The target was a DUF882 domain-containing protein from Burkholderia: MRRRDFMRLATGGLLAACTDSLFAADLPDFWNQPRSIWIKAQHPITKHWEEVNVVYFADGQIQRPGYDALCHLMRDMRENVSAPMSQTTLDIIYGMQHWFAVHDQRRVVILDSGLRTPSTNQLVGGKDESLHLTAEAADVRFEPFVPVKYMGLLAMHIRAGGVGFYPTRGFVHVDDGKIQTWVD

The starting binder was a nanobody, numbered here sequentially along its chain: QVQLQESGGGLVQAGGSLRLSCTVSGRTSSNDALGWFRQAAGKGREFVAAMILSGDWEYHTDSVKGRFTISKDSAKNTMYLQMNSLKPEDTAVYYCAHRAGWNGALLRPSKYNWGQGTQVTVSS

The two are predicted to dock like this:
Amino acid sequence: MRRRDFMRLATGGLLAACTDSLFAADLPDFWNQPRSIWIKAQHPITKHWEEVNVVYFADGQIQRPGYDALCHLMRDMRENVSAPMSQTTLDIIYGMQHWFAVHDQRRVVILDSGLRTPSTNQLVGGKDESLHLTAEAADVRFEPFVPVKYMGLLAMHIRAGGVGFYPTRGFVHVDDGKIQTWVD
Amino acid sequence: QVQLQESGGGLVQAGGSLRLSCTVSGRTSSNDALGWFRQAAGKGREFVAAMILSGDWEYHTDSVKGRFTISKDSAKNTMYLQMNSLKPEDTAVYYCAHRAGWNGALLRPSKYNWGQGTQVTVSS
């Protein structure tokens, strides 16, 4: 994705690229700061919200309290089953969220799906080889609202895995697999 | 890469115990992961447990929590899986596994180098 296309999408498509300014995720210090995610998810049955805002990576290593809190938040809530989430997938979510933060636009991640057990995956119509089954994928959106096109192009710019655009359902899928894109 | 050799498999009755061992040789680093996967007949390899070689972090899949314990003896370059309260559904070939750096998913089999496997059979 070109820098210009991203800037137009991130601001409603009207910003013209005036310079060769680096995208914030390309700046050396963007990835060298402590990495944190502010994220919430609604339980699919009880409808209660859970929310965390935690540092999961700092000083060259995983920070266990924050990482464990993210894995719990991103668990299969139907089955109450946790697994260690891919750090790469967390880094993609971090990059998406903190792109807005470096532009003074604070947005919370809304998690629609993280880890799925085989039972949950079947229930929601997921593929047999879904990376949700191995804690490598997340379906996300943002509040305040970000259009699916903008979220997906931002994730594609990070180039760390697969990106699925789900415009009818209002989320993007990100994972740590093959770099590829799709629209569903 | 490292070489991995499993031992300790066998036949055991439900409710019994086994301890699997994996001897590790070759160069490793503190951010590497060592773990155990299992493969029941006709199925893919399933994550069981892993630890980071620094020793400060370990994870067990929910179906074995409280029954299985991963550990290592650094002086012997050996990792163990203590399996208690065994059930027939634990029957599988168990593989010792290593990966350099763990910044991706611990659960994905394609990220690991493998030992030859050791059969565990739990009879009812």

The site centred on the target's loop from N80 to S86, with I62, R64, Y67, Q87, T134 and the acidic D91, E136 and D176 also taking part. The binder met it mainly through CDR2 (W57, Y59) and CDR3 (W102 to R108). All structures and outcomes were computed, not measured. Each trial mutated the parent, meaning the best binder so far.

Trial 1 made Y59→Q and N103→Q. Y59 had rested on target A83 and P84, and N103 had formed a backbone hydrogen bond with target Q87. Carrying these mutations, the binder was predicted to bind far worse than the parent. No reliable pose emerged, but flexible, polar glutamine may have been a poor substitute for a ring lying against proline.

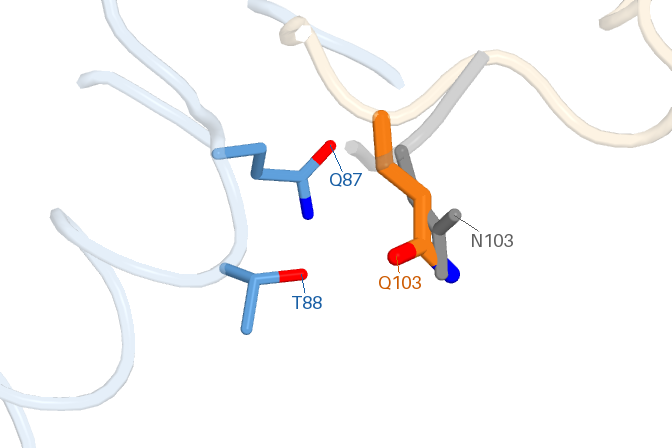
N103→Q near target Q87 and T88, with the old side chain gray, the new one orange and target residues blue. Throughout, dashed lines are the polar contacts of just the one model drawn; the discussion ignores those that don't recur across predictions.

Trial 2 made L106→T and L107→A. Both leucines had touched target P84, and L107 also reached A83 and T134. Against the parent, the pair was predicted to give a poorer binder. Its placement was uncertain, though smaller side chains would plausibly bury less nonpolar surface.

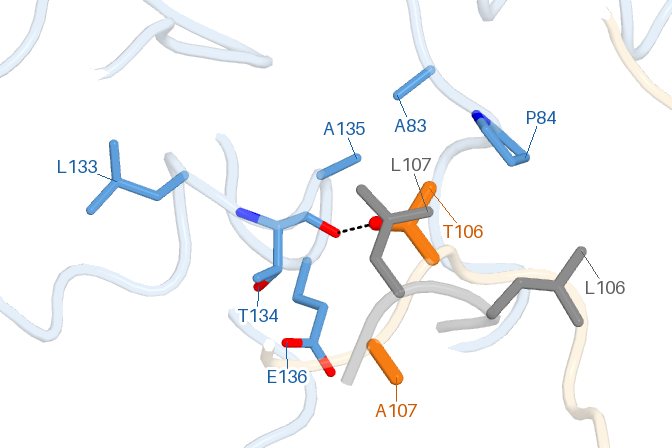
L106→T and L107→A near target A83, P84 and T134.

Trial 3 made A105→V and R108→L. Both old residues had contacted target E136, and R108 formed salt bridges with E136 and D176. Predicted binding was greatly diminished in this mutant. It could not be placed confidently, but leucine's inability to pair with acids was a likely cause.

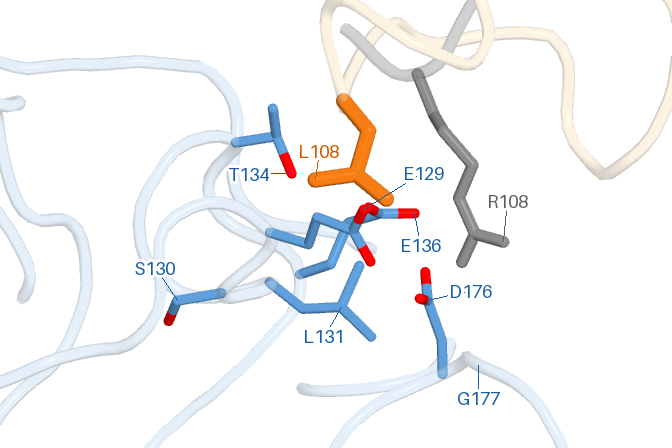
R108→L near target T134, E136 and D176.

Trial 4 made G55→Q and E58→T in CDR2. G55 had held no lasting contact, and E58 had only grazed target R64. The result was probably a far better binder, according to the prediction, and it became the parent. Neither new residue added a contact, so local interactions did not explain the gain. Elsewhere, the binder's G104 backbone gained a hydrogen bond to target Y67, and Y59 left target A83.

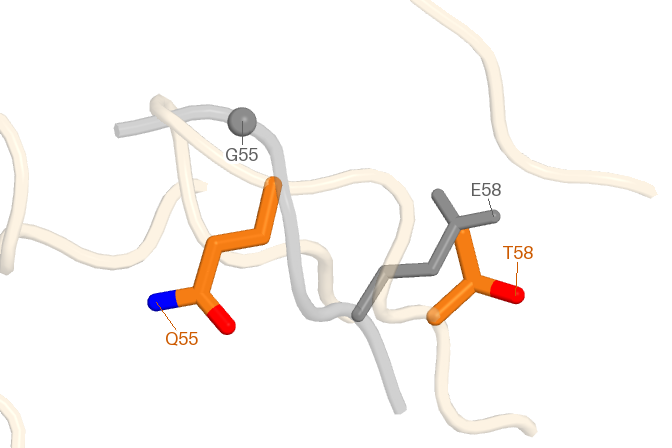
G55→Q and E58→T, with no target residue close enough to draw.

Trial 5 made W102→Y and A105→G. In the new parent, W102 lay against target I62 and A105 against target S86. The variant was predicted to bind far more weakly. Y102 merely brushed target Q87, G105 made only faint contacts, and the G104 bond vanished. New contacts from binder N103 and L107 apparently could not offset losses such as the large ring's cover over I62.

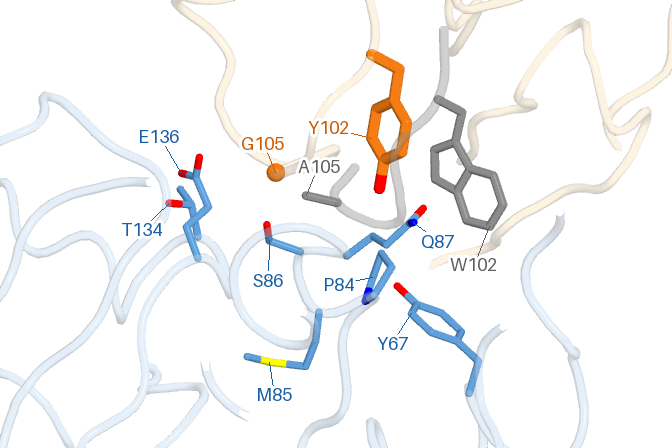
W102→Y and A105→G near target Y67, S86 and Q87.

Trial 6 made N103→K and A105→G, changing the residues that met target Q87 and S86. With these mutations, engagement was expected to be roughly preserved, and the parent stayed. K103 kept the backbone bond to Q87, while the G105 backbone bonded to target Y67 and M85, perhaps compensating for the lost G104 bond. Glycine could thus be tolerated here, casting suspicion on W102→Y in trial 5.

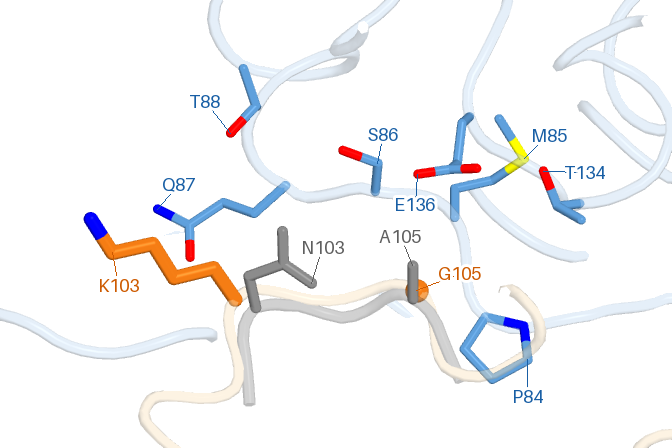
N103→K and A105→G near target M85, S86 and Q87.

Trial 7 made T58→E and N103→R. T58 had skimmed target R64, and N103 had bonded to the backbone of target Q87. Carrying both, the binder was predicted to bind worse. Yet the E58 backbone bonded to R64, and R103 added hydrogen bonds to target S86 and T88 and a salt bridge to D91. The cost may have come from restoring glutamate, losing the G104 bond, or bringing R103 near the target's positive R35.

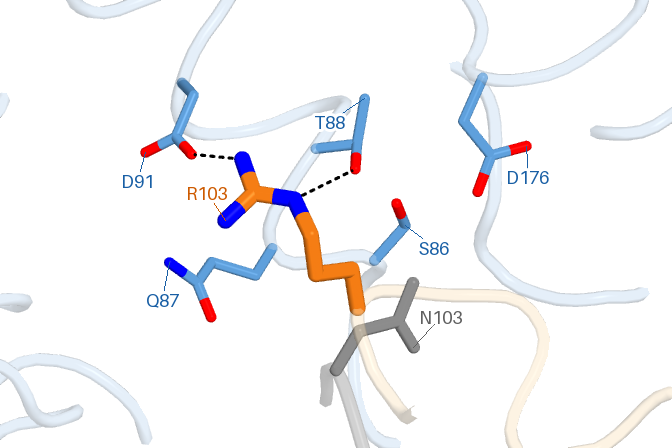
N103→R near target S86, Q87, T88 and D91.

Trial 8 made L106→I and R108→K. L106 had sat on target P84, while R108 lay along target T134 and paired with E136 and D176. Against the parent, these mutations were predicted to leave a much poorer binder. I106 still touched P84, but K108 lost D176, and binder G104 and A105 lost their contacts. Arginine's reach or leucine's shape may have mattered beyond charge and hydrophobicity.

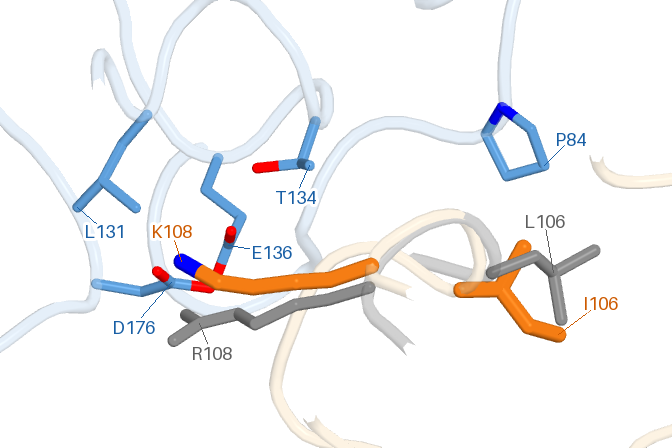
L106→I and R108→K near target P84, E136 and D176.

Trial 9 made G104→L and L106→M, where the old residues had bonded to target Y67 and touched target P84, respectively. The mutant's predicted binding was sharply diminished, and no dependable pose was found. Glycine permits tight turns and close approaches, which leucine may have prevented.

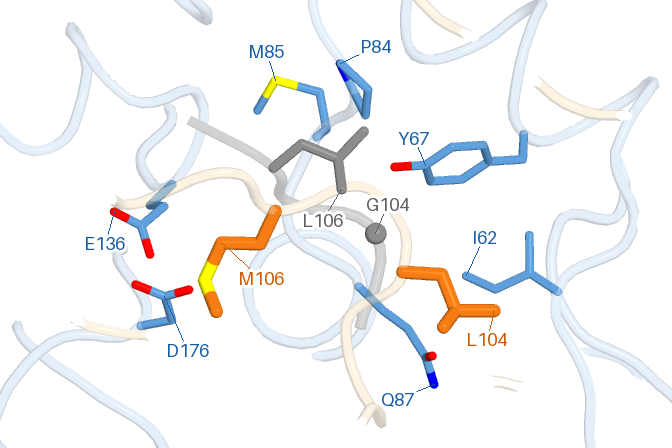
G104→L and L106→M, laid onto the parent's pose, near target Y67 and P84.

Trial 10 made G104→D and L106→I at the same contacts with target Y67 and P84. The prediction marked this as probably a far worse binder. I106 kept P84, but D104 sat near target D176, suggesting repulsion between the acids. Isoleucine, shared with trial 8, could also have contributed.

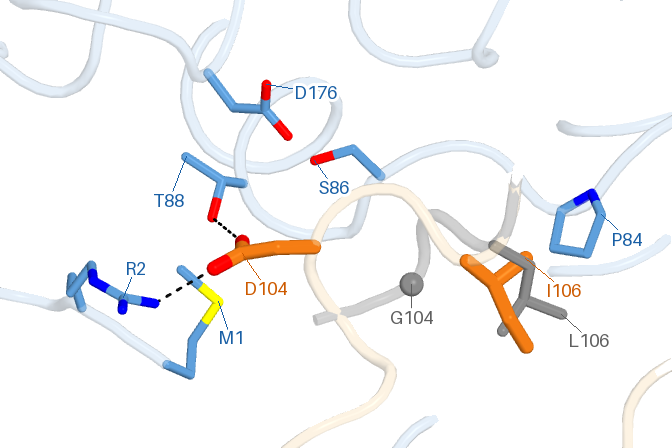
G104→D and L106→I near target P84, S86 and D176, with the parent laid onto the new pose.

Trial 11 made W57→V and L106→V. W57 had leaned on target I62 and R64, and L106 on target P84. Compared with the parent, the variant was predicted to bind much more weakly. Its pose was unresolved, but both valines were smaller than the residues they replaced and may have left gaps.

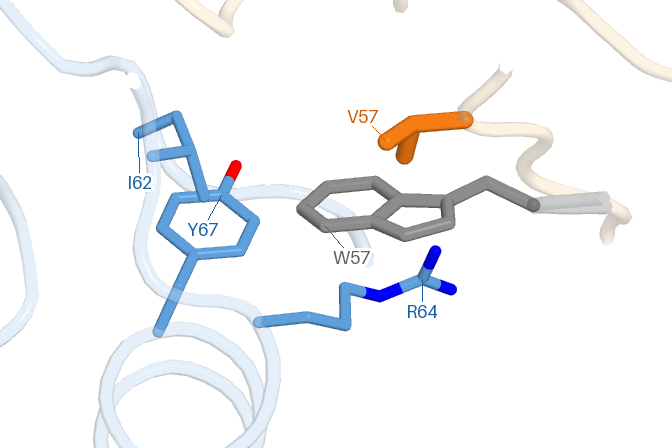
W57→V near target I62, R64 and Y67.

Trial 12 made W57→V and Y59→M, replacing the rings that had covered target I62, R64 and P84. On taking these mutations, the binder was expected to be severely impaired. V57 kept R64 but lost I62, while M59 touched target Y67 and P84. Other contacts formed as binder G104 and A105 lost theirs, so the broad aromatic surfaces may have supplied a fit that rearrangement could not recover.

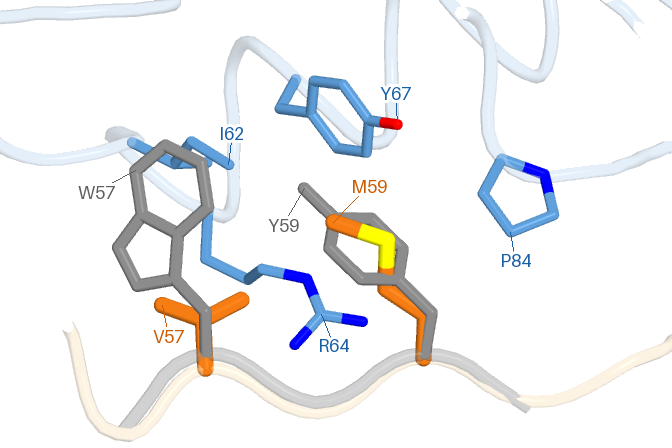
W57→V and Y59→M near target I62, R64, Y67 and P84, with the parent laid onto the new pose.

Trial 13 made R108→Y and K111→R in CDR3. R108 had paired with target E136 and D176, whereas K111 had scarcely reached E136. Carrying this pair, the binder was predicted to bind far worse, and it had no trustworthy pose. As in trial 3, removing the positive charge facing those acids was a likely reason.

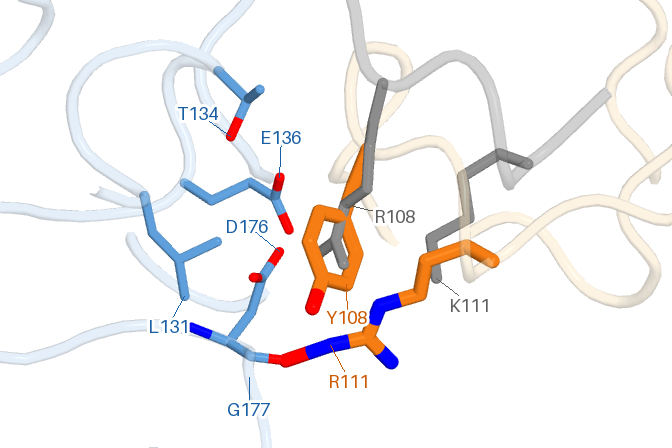
R108→Y and K111→R near target T134, E136 and D176.

Trial 14 made W57→R and L106→I. The tryptophan had contacted target I62 and R64, and the leucine target P84. Against the parent, the mutations were predicted to give a far poorer binder. With no settled pose, repulsion between binder R57 and target R64 remained a conjecture, and isoleucine was again a suspect.

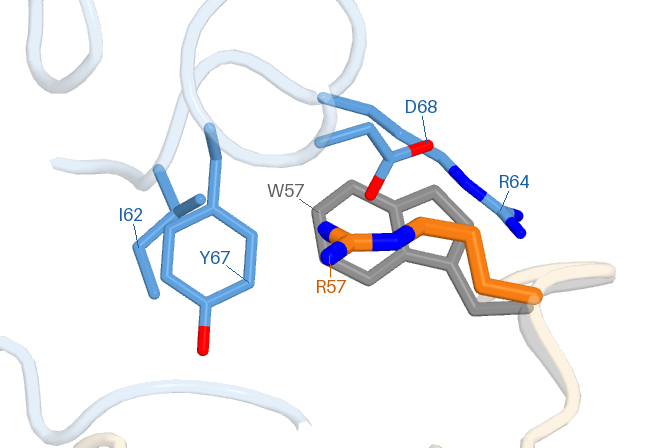
W57→R, laid onto the parent's pose, near target I62, R64 and Y67.

Trial 15 made W57→Q and A105→Q. W57 had rested on target I62 and R64, and A105 on target S86. Computed binding was greatly diminished, and the mutant's placement was unclear. Glutamine may have offered too little nonpolar surface at 57 and too much bulk at 105.

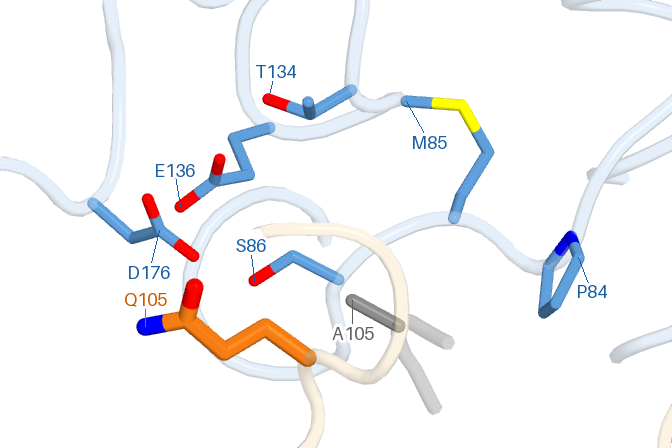
A105→Q near target M85, S86 and E136.

Trial 16 made Y59→L and N103→D. Y59 had lain against target P84, and N103 had bonded to target Q87. By prediction, this was probably a far worse binder. No pose was reliable enough to show why, though leucine lacked the ring and aspartate may have faced the target's acidic D91 or D176.

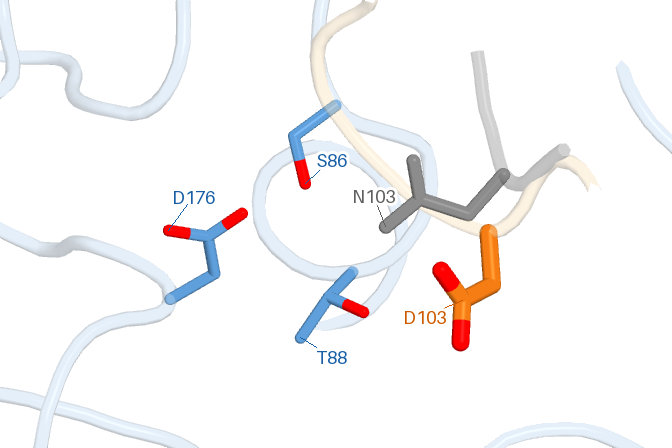
N103→D, laid onto the parent's pose, near target S86, T88 and D176.

Trial 17 made N103→R and A105→G. N103 had held the backbone of target Q87, and A105 had touched target S86. The variant was predicted to bind more tightly than the parent and replaced it. R103 kept the backbone bond, lay against Q87 and formed a salt bridge with target D91, while the G105 backbone bonded to target Y67 and M85. The G104 bond and the bridge from R108 to target D176 were lost, so neither was indispensable. Trial 6 differed only in having lysine at 103, which suggested that arginine's reach to D91 made the difference in this setting.

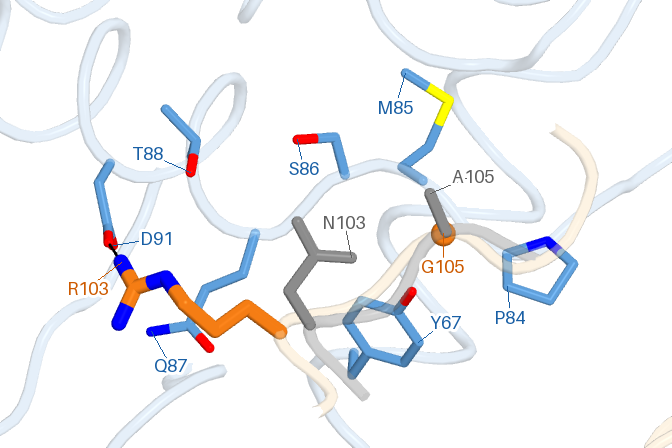
N103→R and A105→G near target Y67, M85, Q87 and D91.

The best design combined G55→Q, E58→T, N103→R and A105→G. It was predicted to bind far better than the start, with moderate confidence in its modelled interface. Its sequence was: QVQLQESGGGLVQAGGSLRLSCTVSGRTSSNDALGWFRQAAGKGREFVAAMILSQDWTYHTDSVKGRFTISKDSAKNTMYLQMNSLKPEDTAVYYCAHRAGWRGGLLRPSKYNWGQGTQVTVSS

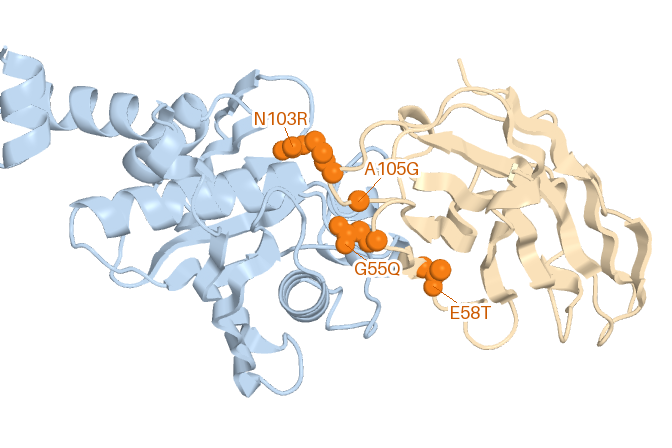
The final complex, with the target pale blue, the binder pale orange and side chains that differ from the start as orange spheres.

Overall, the predictions favored large aromatic and nonpolar binder residues: W57 on target I62 and R64, W102 on target I62 and Y67, Y59 and L106 on target P84, and L107 on target A83 and T134. They favored arginines at binder positions 103 and 108, facing target D91 and E136, with glycine at 104 and a very small residue at 105, where glycine's backbone could bond to target Y67 and M85. Binder Q55 and T58 were favored as a pair, for unclear reasons. Because mutations came in pairs, individual blame remained tentative, but the predictions argued against shrinking the aromatics, replacing the leucines, adding bulk at 104 or 105, placing acids at 103 or 104, and giving up arginine at 108.